A threonine at the start of a helix is the most distinctive residue of the site examined here, on a uracil-DNA glycosylase-like domain-containing protein from Pseudomonadota. It offered the starting design, a helical minibinder of 65 residues, both a packing surface and hydrogen bonds through its side chain and backbone. All structures and outcomes below were computed with a structural model and, though plausible, have not been checked by experiment.

Target sequence: MDSLLNKYRNVIQNLPDNCIDEKLIMDRDGKLSIYYAPFEYINPNAKVVIVGITPGRTQMTNALREAQNQLKAGADSHTVLRQAKLTGAFSGTLRNNLINLLDHIGINQWLNIETTGLLFGSMAHLAQTASVLSYPVFVDGKDYNGTPNMLKQPLLKRYLHDHFGNQARELNKAVFIPLGDKTKEALSFLSAEGFIDKDRILGDLPHPSGANAERIAYFLGRKNKDSLSAKTNPEKIDMAKNTLIKQLSIIKGN

Starting binder sequence: VADELTPEQLAFLADKFDLTEEEMAAYLDELHEKFGETLEEILESFAREAKYYKGDSEVAEYFFN

Folding the sequences together gives this model.
């Protein structure tokens, strides 16, 4: 769990104010670079794993700053990693949309809790946030957003397989909720490689970004089919919702 | 909180997110009522998320430029 943290421990303790240092570079290939940030923590009791594509710059700097503070306070490696991971929680309208979407398909009932909002507070032990690319990725110095396709890039495919794949294997009792199509594709690849049970991938949730408001509104039953813009396919969304509810109904909770 | 927006501001958001003005107002009020968000917090989240997930800076430019 803590071998990468130990490798970068001294760099983290001496980070500049913006927490960006080339000594954190784990690997590079052409325009691609991967930076260390302390995201190794695995919650072994997680029943729900919410999976994004890769940590962004803000998540990176928040996690590194927290790790630095914990290291300076003399915390052990497990505490450092756990506290750094907690700074990566979703927030803002994205988090609120995610709560509404998960409650709508019955994840709260499956977990036997009042609302999935509790996963960001008193019931945080039931969940883990993660990324299919576990460490921050940059393309020509800019945040990686899913392009180029990670399954076509030997560096990114190896990191998906070797880092997140191993984490996913340890979380074999959880359901995995990918955010977005590229994340879903990455989980499907890992499933084909034997890391994840395909029946535990709840892969059809609309992305919870506020920028996806119409599709979320339709999914939640708050907008009628006849009022949708041409950009939104209601049949696809109806099928996705039915598939998610069916998948959840056959997966034993605890 | 939707009533804190001018009609022009509400129309901008509704068009940006493919909602009617009534739908947009109801959504803003839900974020406030259910999750305790202020209008400014909601607009900051919308601006950040549109920029991050769609490469669209227009929300940020309209409200925070």
């Amino acid at each position: 769990m803590d071998s990468l943290l130990n490798k970068y421990r001294n760099v983290i303790q001496n980070l500049p104010d913006n927490c960006i240092d080339e000594k954190l570079i784990m690997d590079r290939d052409g325009k691609l670079s991967i930076y260390y940030a302390p995201f190794e923590y695995i919650n072994p009791n997680a029943k729900v794993v919410i999976v994004g594509i890769t940590p962004g710059r803000t998540q990176m700097t928040n996690a590194l700053r927290e790790a630095q503070n914990q290291l300076k306070a003399g915390a052990d490696s497990h505490t450092v990693l756990r506290q750094a991971k907690l700074t990566g929680a979703f927030s803002g309208t994205l988090r609120n949309n995610l709560i509404n979407l998960l409650d709508h398909i019955g994840i709260n009932q499956w977990l036997n809790i009042e609302t999935t909002g509790l996963l960001f507070g008193s019931m945080a032990h039931l969940a883990q946030t993660a990324s299919v690319l576990s460490y921050p990725v940059f393309v020509d110095g800019k945040d990686y957003n899913g392009t180029p396709n990670m399954l076509k890039q030997p560096l990114l495919k190896r990191y998906l397989h070797d880092h997140f794949g191993n984490q996913a294997r340890e979380l074999n009792k959880a359901v995995f909720i990918p955010l977005g199509d590229k994340t879903k594709e990455a989980l499907s690849f890992l499933s084909a490689e034997g890391f994840i049970d395909k029946d535990r991938i709840l892969g059809d949730l609309p992305h919870p970004s506020g920028a996806n408001a119409e599709r979320i509104a339709y999914f939640l039953g708050r907008k009628n089919k006849d009022s949708l813009s041409a950009k939104t396919n209601p049949e696809k969304i109806d099928m996705a919702k039915n598939t998610l509810i069916k998948q959840l109904s056959i997966i034993k909770g605890n | 909180v939707a009533d804190e927006l001018t009609p022009e501001q509400l129309a901008f958001l509704a068009d940006k997110f493919d909602l009617t003005e009534e739908e947009m107002a109801a959504y803003l009020d839900e974020l406030h009522e259910k999750f305790g968000e202020t209008l400014e917090e909601i607009l900051e989240s919308f601006a950040r998320e549109a920029k991050y997930y769609k490469g669209d800076s227009e929300v940020a430019e309209y409200f925070f430029n």

Every mutation was in the binder, and each mutant was made from, and compared with, the best design so far.

## Mutant 1: Glu49→Gly

The Glu49→Gly mutant ranked far lower than the starting design. Glu49, in the binder's third helix, had hydrogen-bonded to the target backbone at Thr93, Leu94 and Gly210 and to the Thr93 side chain, while packing against Thr93 and Leu94. With glycine, the binder could not be placed reliably. Carboxylates suit the free backbone amides at the start of a helix, so the mutation probably removed an anchor.

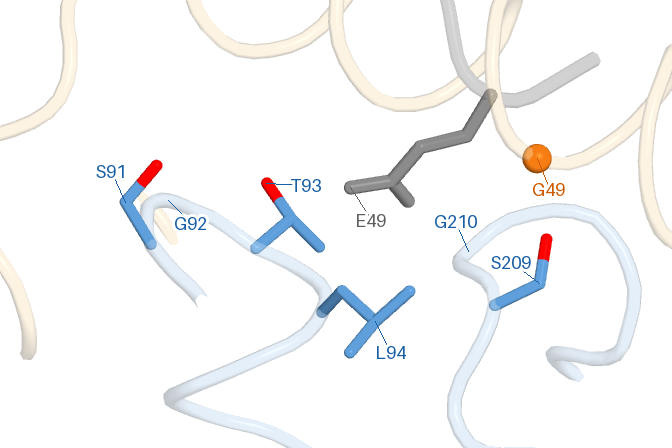
Glu49→Gly, with the old side chain in gray, the new residue in orange and target residues, including Thr93, Leu94 and Gly210, in blue. Dashes in these pictures mark polar contacts in a single prediction; some don't hold up in repeat predictions, and the text doesn't count them.

## Mutant 2: Phe35→Ser

Phe35→Ser was predicted to be harmful. The phenylalanine, in the second helix, had rested against target Asn96, Ile99 and Asn100, and the mutant had no well-defined binding mode. A small, polar serine presumably could not cover this face of the target helix as the ring had.

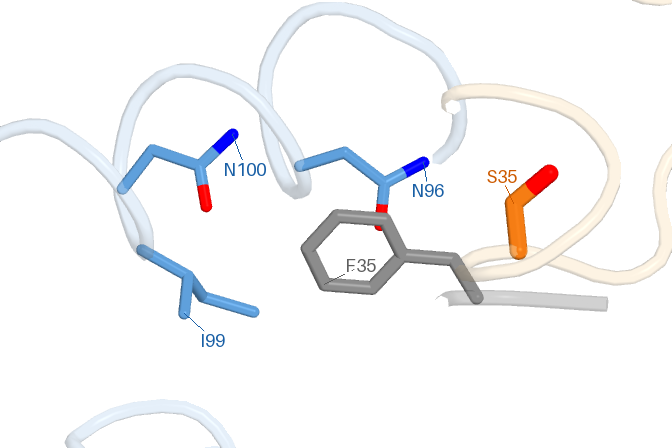
Phe35→Ser beside target Asn96, Ile99 and Asn100.

## Mutant 3: Leu19→Trp/Phe35→Asn

The double mutant Leu19→Trp/Phe35→Asn underperformed in silico. Leu19, in a binder loop, had only grazed target Ala213, Glu214, Ala217 and Lys223. Tryptophan added bulk there, while asparagine replaced the ring that had covered target Ile99. The resulting complex was uncertain, and either mutation, or both, could have been responsible.

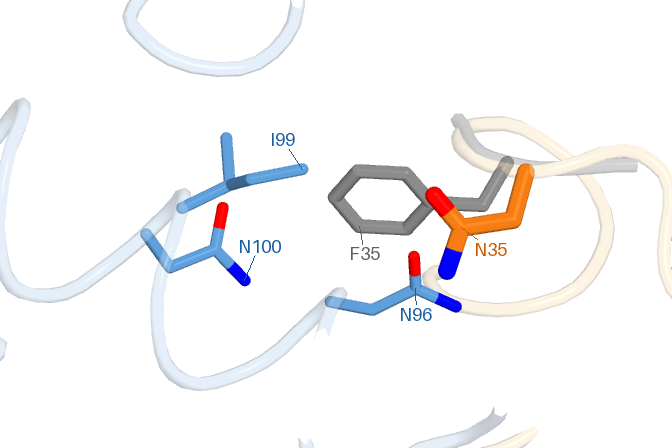
Phe35→Asn, superimposed on the earlier design's pose, with target Asn96, Ile99 and Asn100.

## Mutant 4: Tyr53→Leu

With Tyr53→Leu, the design was expected to be a weaker binder. Tyr53, in the third helix, had packed against target Leu94, His207 and Ser209, spanning two segments far apart in sequence. No dependable placement emerged for the mutant. Leucine is hydrophobic but may lack the reach and flat surface needed to bridge these residues.

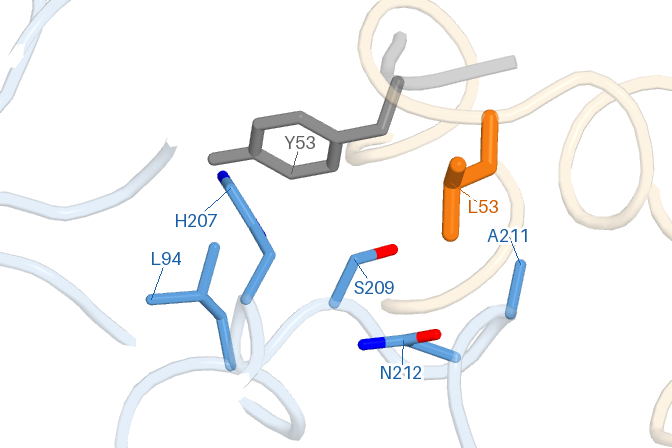
Tyr53→Leu among target residues including Leu94, His207 and Ser209.

## Mutant 5: Lys34→Met/Lys54→Leu

Together, Lys34→Met/Lys54→Leu were predicted to be very harmful. Binder Lys34 had hydrogen-bonded to target Asn100, and binder Lys54 had lain against target Ala211 and bonded to its backbone. Neither new side chain can donate a hydrogen bond, which may explain why the model no longer settled on a complex. The cost could not be divided between the two mutations.

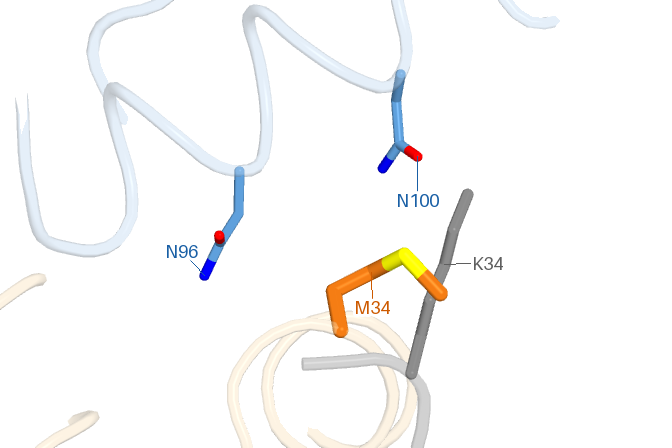
Lys34→Met, overlaid on the earlier design's pose, near target Asn96 and Asn100.

## Mutant 6: Glu30→Lys

The charge reversal Glu30→Lys ranked lower. Glu30, in the second helix, had formed a salt bridge with target Arg222. Lysine would forfeit that pairing and bring a positive charge near the arginine, although the mutant's position was too uncertain to show this directly.

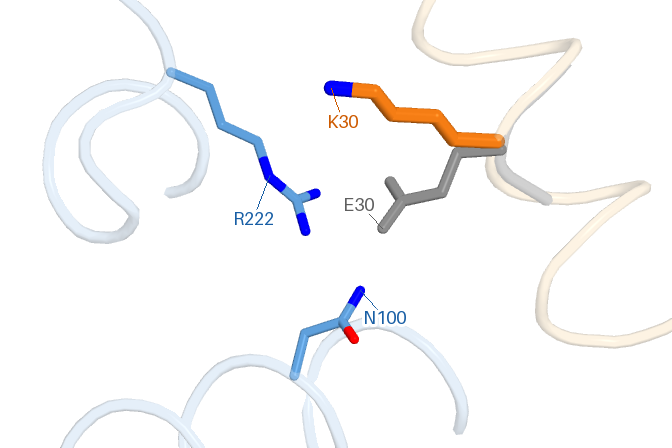
Glu30→Lys, mapped onto the earlier design's pose, with target Asn100 and Arg222.

## Mutant 7: Ser45→Val

Ser45→Val gave a design that underperformed in silico. Ser45, in the third helix, had sat against target Thr93, and no trustworthy contacts could be assigned to its replacement. Valine is branched close to the backbone and has no hydroxyl, so it may have crowded the threonine or denied it a polar neighbor.

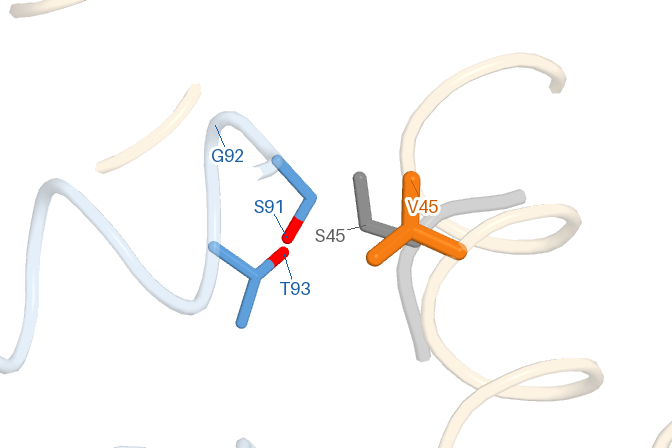
Ser45→Val next to target Ser91, Gly92 and Thr93.

## Mutant 8: Phe35→Tyr

The Phe35→Tyr mutant was expected to be a weaker binder. It retained an aromatic ring at the position facing target Asn96, Ile99 and Asn100, yet its docking was poorly defined. Aromaticity alone thus seemed insufficient, perhaps because the added hydroxyl was hard to accommodate near the isoleucine.

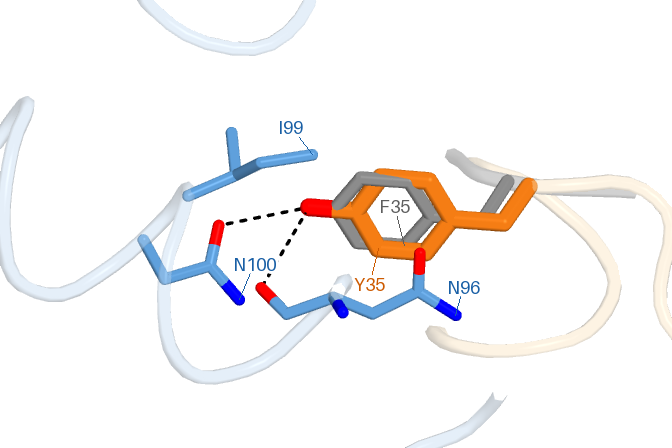
Phe35→Tyr facing target Asn96, Ile99 and Asn100.

## Mutant 9: Glu30→Val

Glu30→Val ranked far lower. Valine cannot form the salt bridge to target Arg222, and the model gave no reliable arrangement for the pair. Since a neutral residue fared even worse than lysine had, repulsion could not be the whole explanation at this position. Loss of the carboxylate, compounded by valine's modest helix propensity, is a plausible reading.

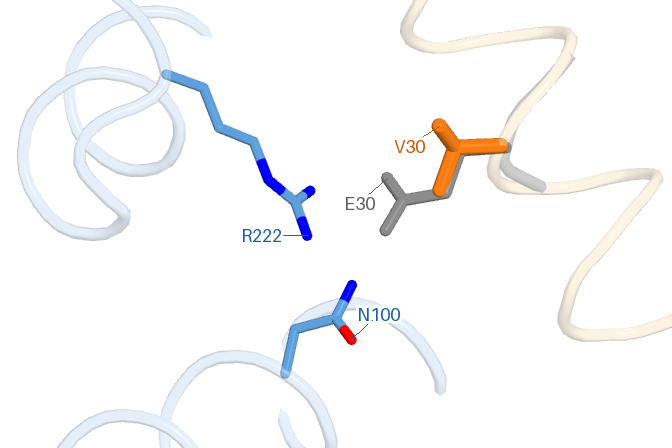
Glu30→Val, placed on the earlier design's pose, beside target Asn100 and Arg222.

## Mutant 10: Leu19→Met/Phe35→Met

The combination Leu19→Met/Phe35→Met underperformed by a wide margin in silico. Both binder positions stayed hydrophobic, but neither the glancing contacts around target Ala213 nor the packing around target Ile99 could be recovered with confidence. Side-chain shape may therefore matter at one or both positions.

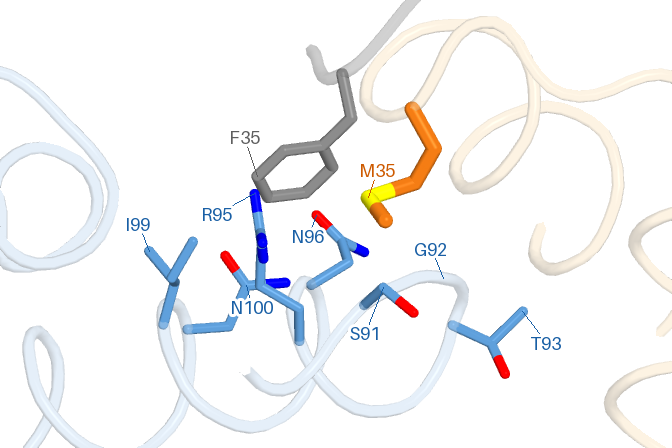
Phe35→Met with nearby target residues, including Thr93, Asn96, Ile99 and Asn100.

## Mutant 11: Leu19→Glu/Phe46→Ser

Leu19→Glu/Phe46→Ser was predicted to be strongly harmful. The first mutation put an acid at a position close to target Glu214, and the second removed a third-helix ring that had packed against target Thr93. Charge repulsion and lost packing were both possible causes, but the mutant's orientation was unresolved. The starting design remained the best design so far.

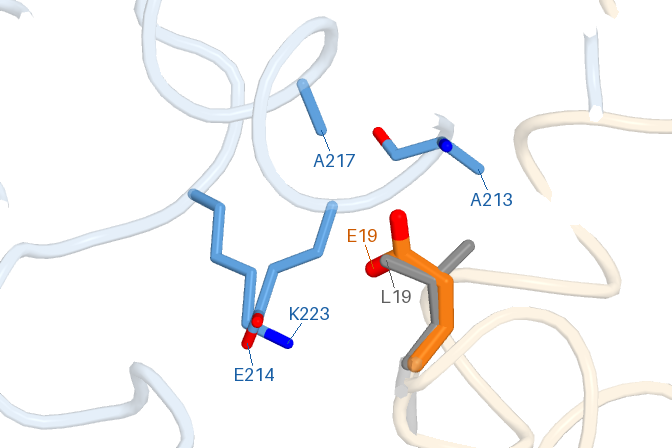
Leu19→Glu, superimposed on the earlier design's pose, with target Ala213, Glu214, Ala217 and Lys223.

## Mutant 12: Ala50→Val

The Ala50→Val mutant ranked far higher and became the best design so far. Ala50, in the third helix, had scarcely reached target Ala211, whereas valine packed against it, probably filling a small gap with its extra methyl groups.

Contacts also shifted around target Thr93. Binder Leu31 now packed against it, Glu37 hydrogen-bonded to it and Ser45 bonded to its backbone, while Glu49 lost its bond to the threonine's side chain. Some of the benefit may have come from this wider settling of the interface.

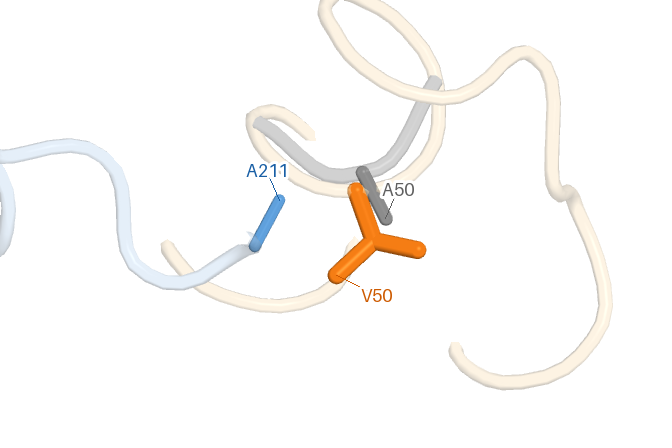
Ala50→Val opposite target Ala211.

## Mutant 13: Asp18→Glu

Made in the Val50 design, Asp18→Glu was expected to give a much weaker binder and was not kept. Like the aspartate in this loop, glutamate formed a salt bridge with target Lys231, made a backbone hydrogen bond to target Lys223 and lay against target Glu214 despite their like charges. The only loss was elsewhere, a hydrogen bond between binder Ser45 and target Thr93. The contacts did not readily explain so large a drop.

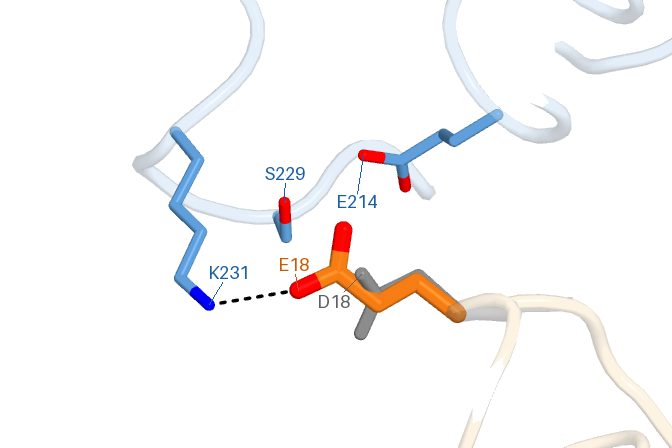
Asp18→Glu with target Glu214, Ser229 and Lys231.

## Mutant 14: Glu37→Met/Glu58→Ser

The double mutant Glu37→Met/Glu58→Ser outperformed the Val50 design in silico, and both mutations were carried forward. Glu37, in a binder loop, had hydrogen-bonded to target Thr93 and Asn96; methionine instead packed against target Gly92 and Thr93. Binder Glu30 gained a hydrogen bond to target Asn100, and binder Glu49 regained its bond to the Thr93 side chain.

A flexible, nonpolar side chain may suit the surface left open by a glycine. Position 58, in the fourth helix, had no persistent target contact before or after, but an indirect effect was possible, so the gain could not be assigned to methionine alone.

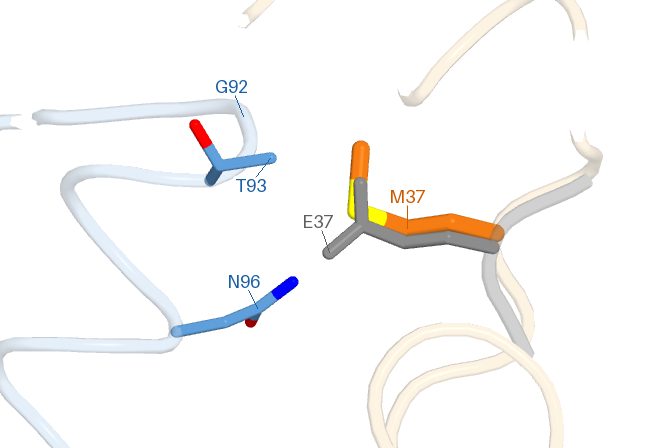
Glu37→Met alongside target Gly92, Thr93 and Asn96.

## Mutant 15: Leu19→Thr

Leu19→Thr, added to the design carrying Met37, Val50 and Ser58, was predicted to be very harmful. The leucine had made only marginal contact with target Ala213, Glu214, Ala217 and Lys223, yet threonine left the binder without a clear placement. Such light contacts hardly accounted for the result; leucine may instead support the loop that presents binder Asp18 to the target.

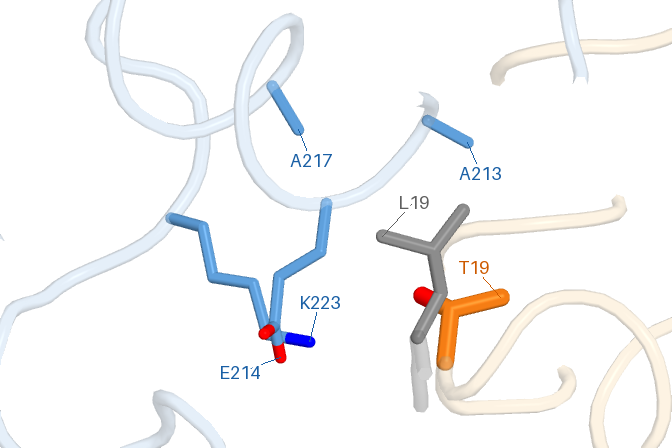
Leu19→Thr near target Ala213, Glu214, Ala217 and Lys223.

## Mutant 16: Leu19→Lys

With Leu19→Lys, the design ranked far lower, and leucine was retained. Lysine might in principle have paired with target Glu214, but no convincing complex was obtained. Every replacement of Leu19, alone or with another mutation, had lowered the ranking, consistent with a need for leucine's shape as well as its hydrophobicity.

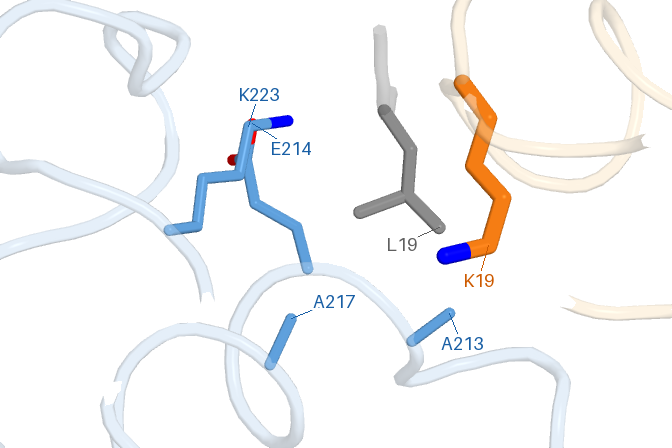
Leu19→Lys with target Ala213, Glu214, Ala217 and Lys223.

## Mutant 17: Leu31→Gln

Leu31→Gln was predicted to be helpful and was kept. In the best design so far, this second-helix leucine had packed against target Thr93. Glutamine preserved that contact and added hydrogen bonds to target Asn96 and Asn97, while binder Tyr27 gained packing against Asn97. Glutamine probably suited this mixed surface because its methylene groups can lie against the threonine while its amide pairs with the asparagines.

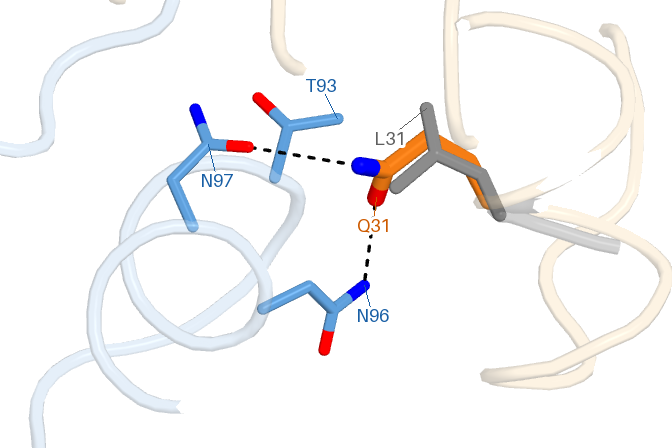
Leu31→Gln beside target Thr93, Asn96 and Asn97.

## The final design and the target's preferences

The best design overall carried Leu31→Gln/Glu37→Met/Ala50→Val/Glu58→Ser. It ranked far higher than the starting design, and its interface was predicted with confidence.

Final binder sequence: VADELTPEQLAFLADKFDLTEEEMAAYLDEQHEKFGMTLEEILESFAREVKYYKGDSSVAEYFFN

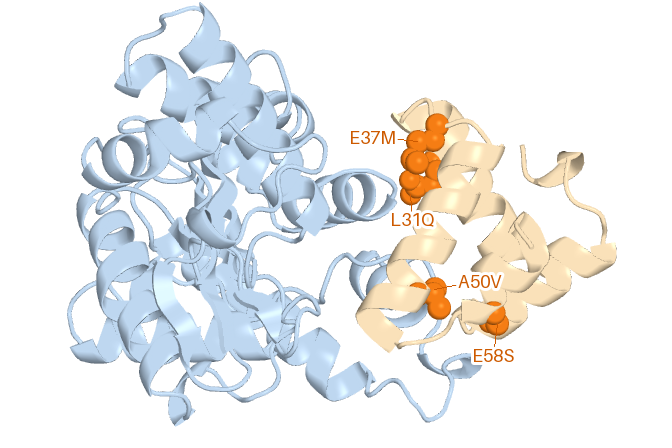
The whole final complex, with the target in pale blue, the binder in pale orange and the side chains that differ from the start as orange spheres.

The predictions favored a binder that surrounds target Thr93 with both polar and nonpolar groups. On the binder, this meant a glutamate at 49 bonding to the threonine and the nearby target backbone, a small hydroxyl-bearing residue at 45, and packing from Phe46 and Met37, although neither of those last two positions was varied alone. Along the same target helix, Asn96, Asn97 and Asn100 were best served by hydrogen-bonding partners, notably binder Gln31, alongside Tyr27, Glu30 and Lys34, with a phenylalanine at 35 covering target Ile99.

Across the rest of the site, the predictions favored valine at binder position 50 against target Ala211, tyrosine at 53 spanning target Leu94, His207 and Ser209, and an acid at 30 for target Arg222. The binder loop did best with Asp18, paired with target Lys231, and with Leu19 beside it. The predictions argued against removing the acids at 30 and 49, replacing Lys34 and Lys54 together with nonpolar residues, putting valine at 45 or making position 19 polar. Even conservative mutations, such as Asp18→Glu and Phe35→Tyr, were disfavored.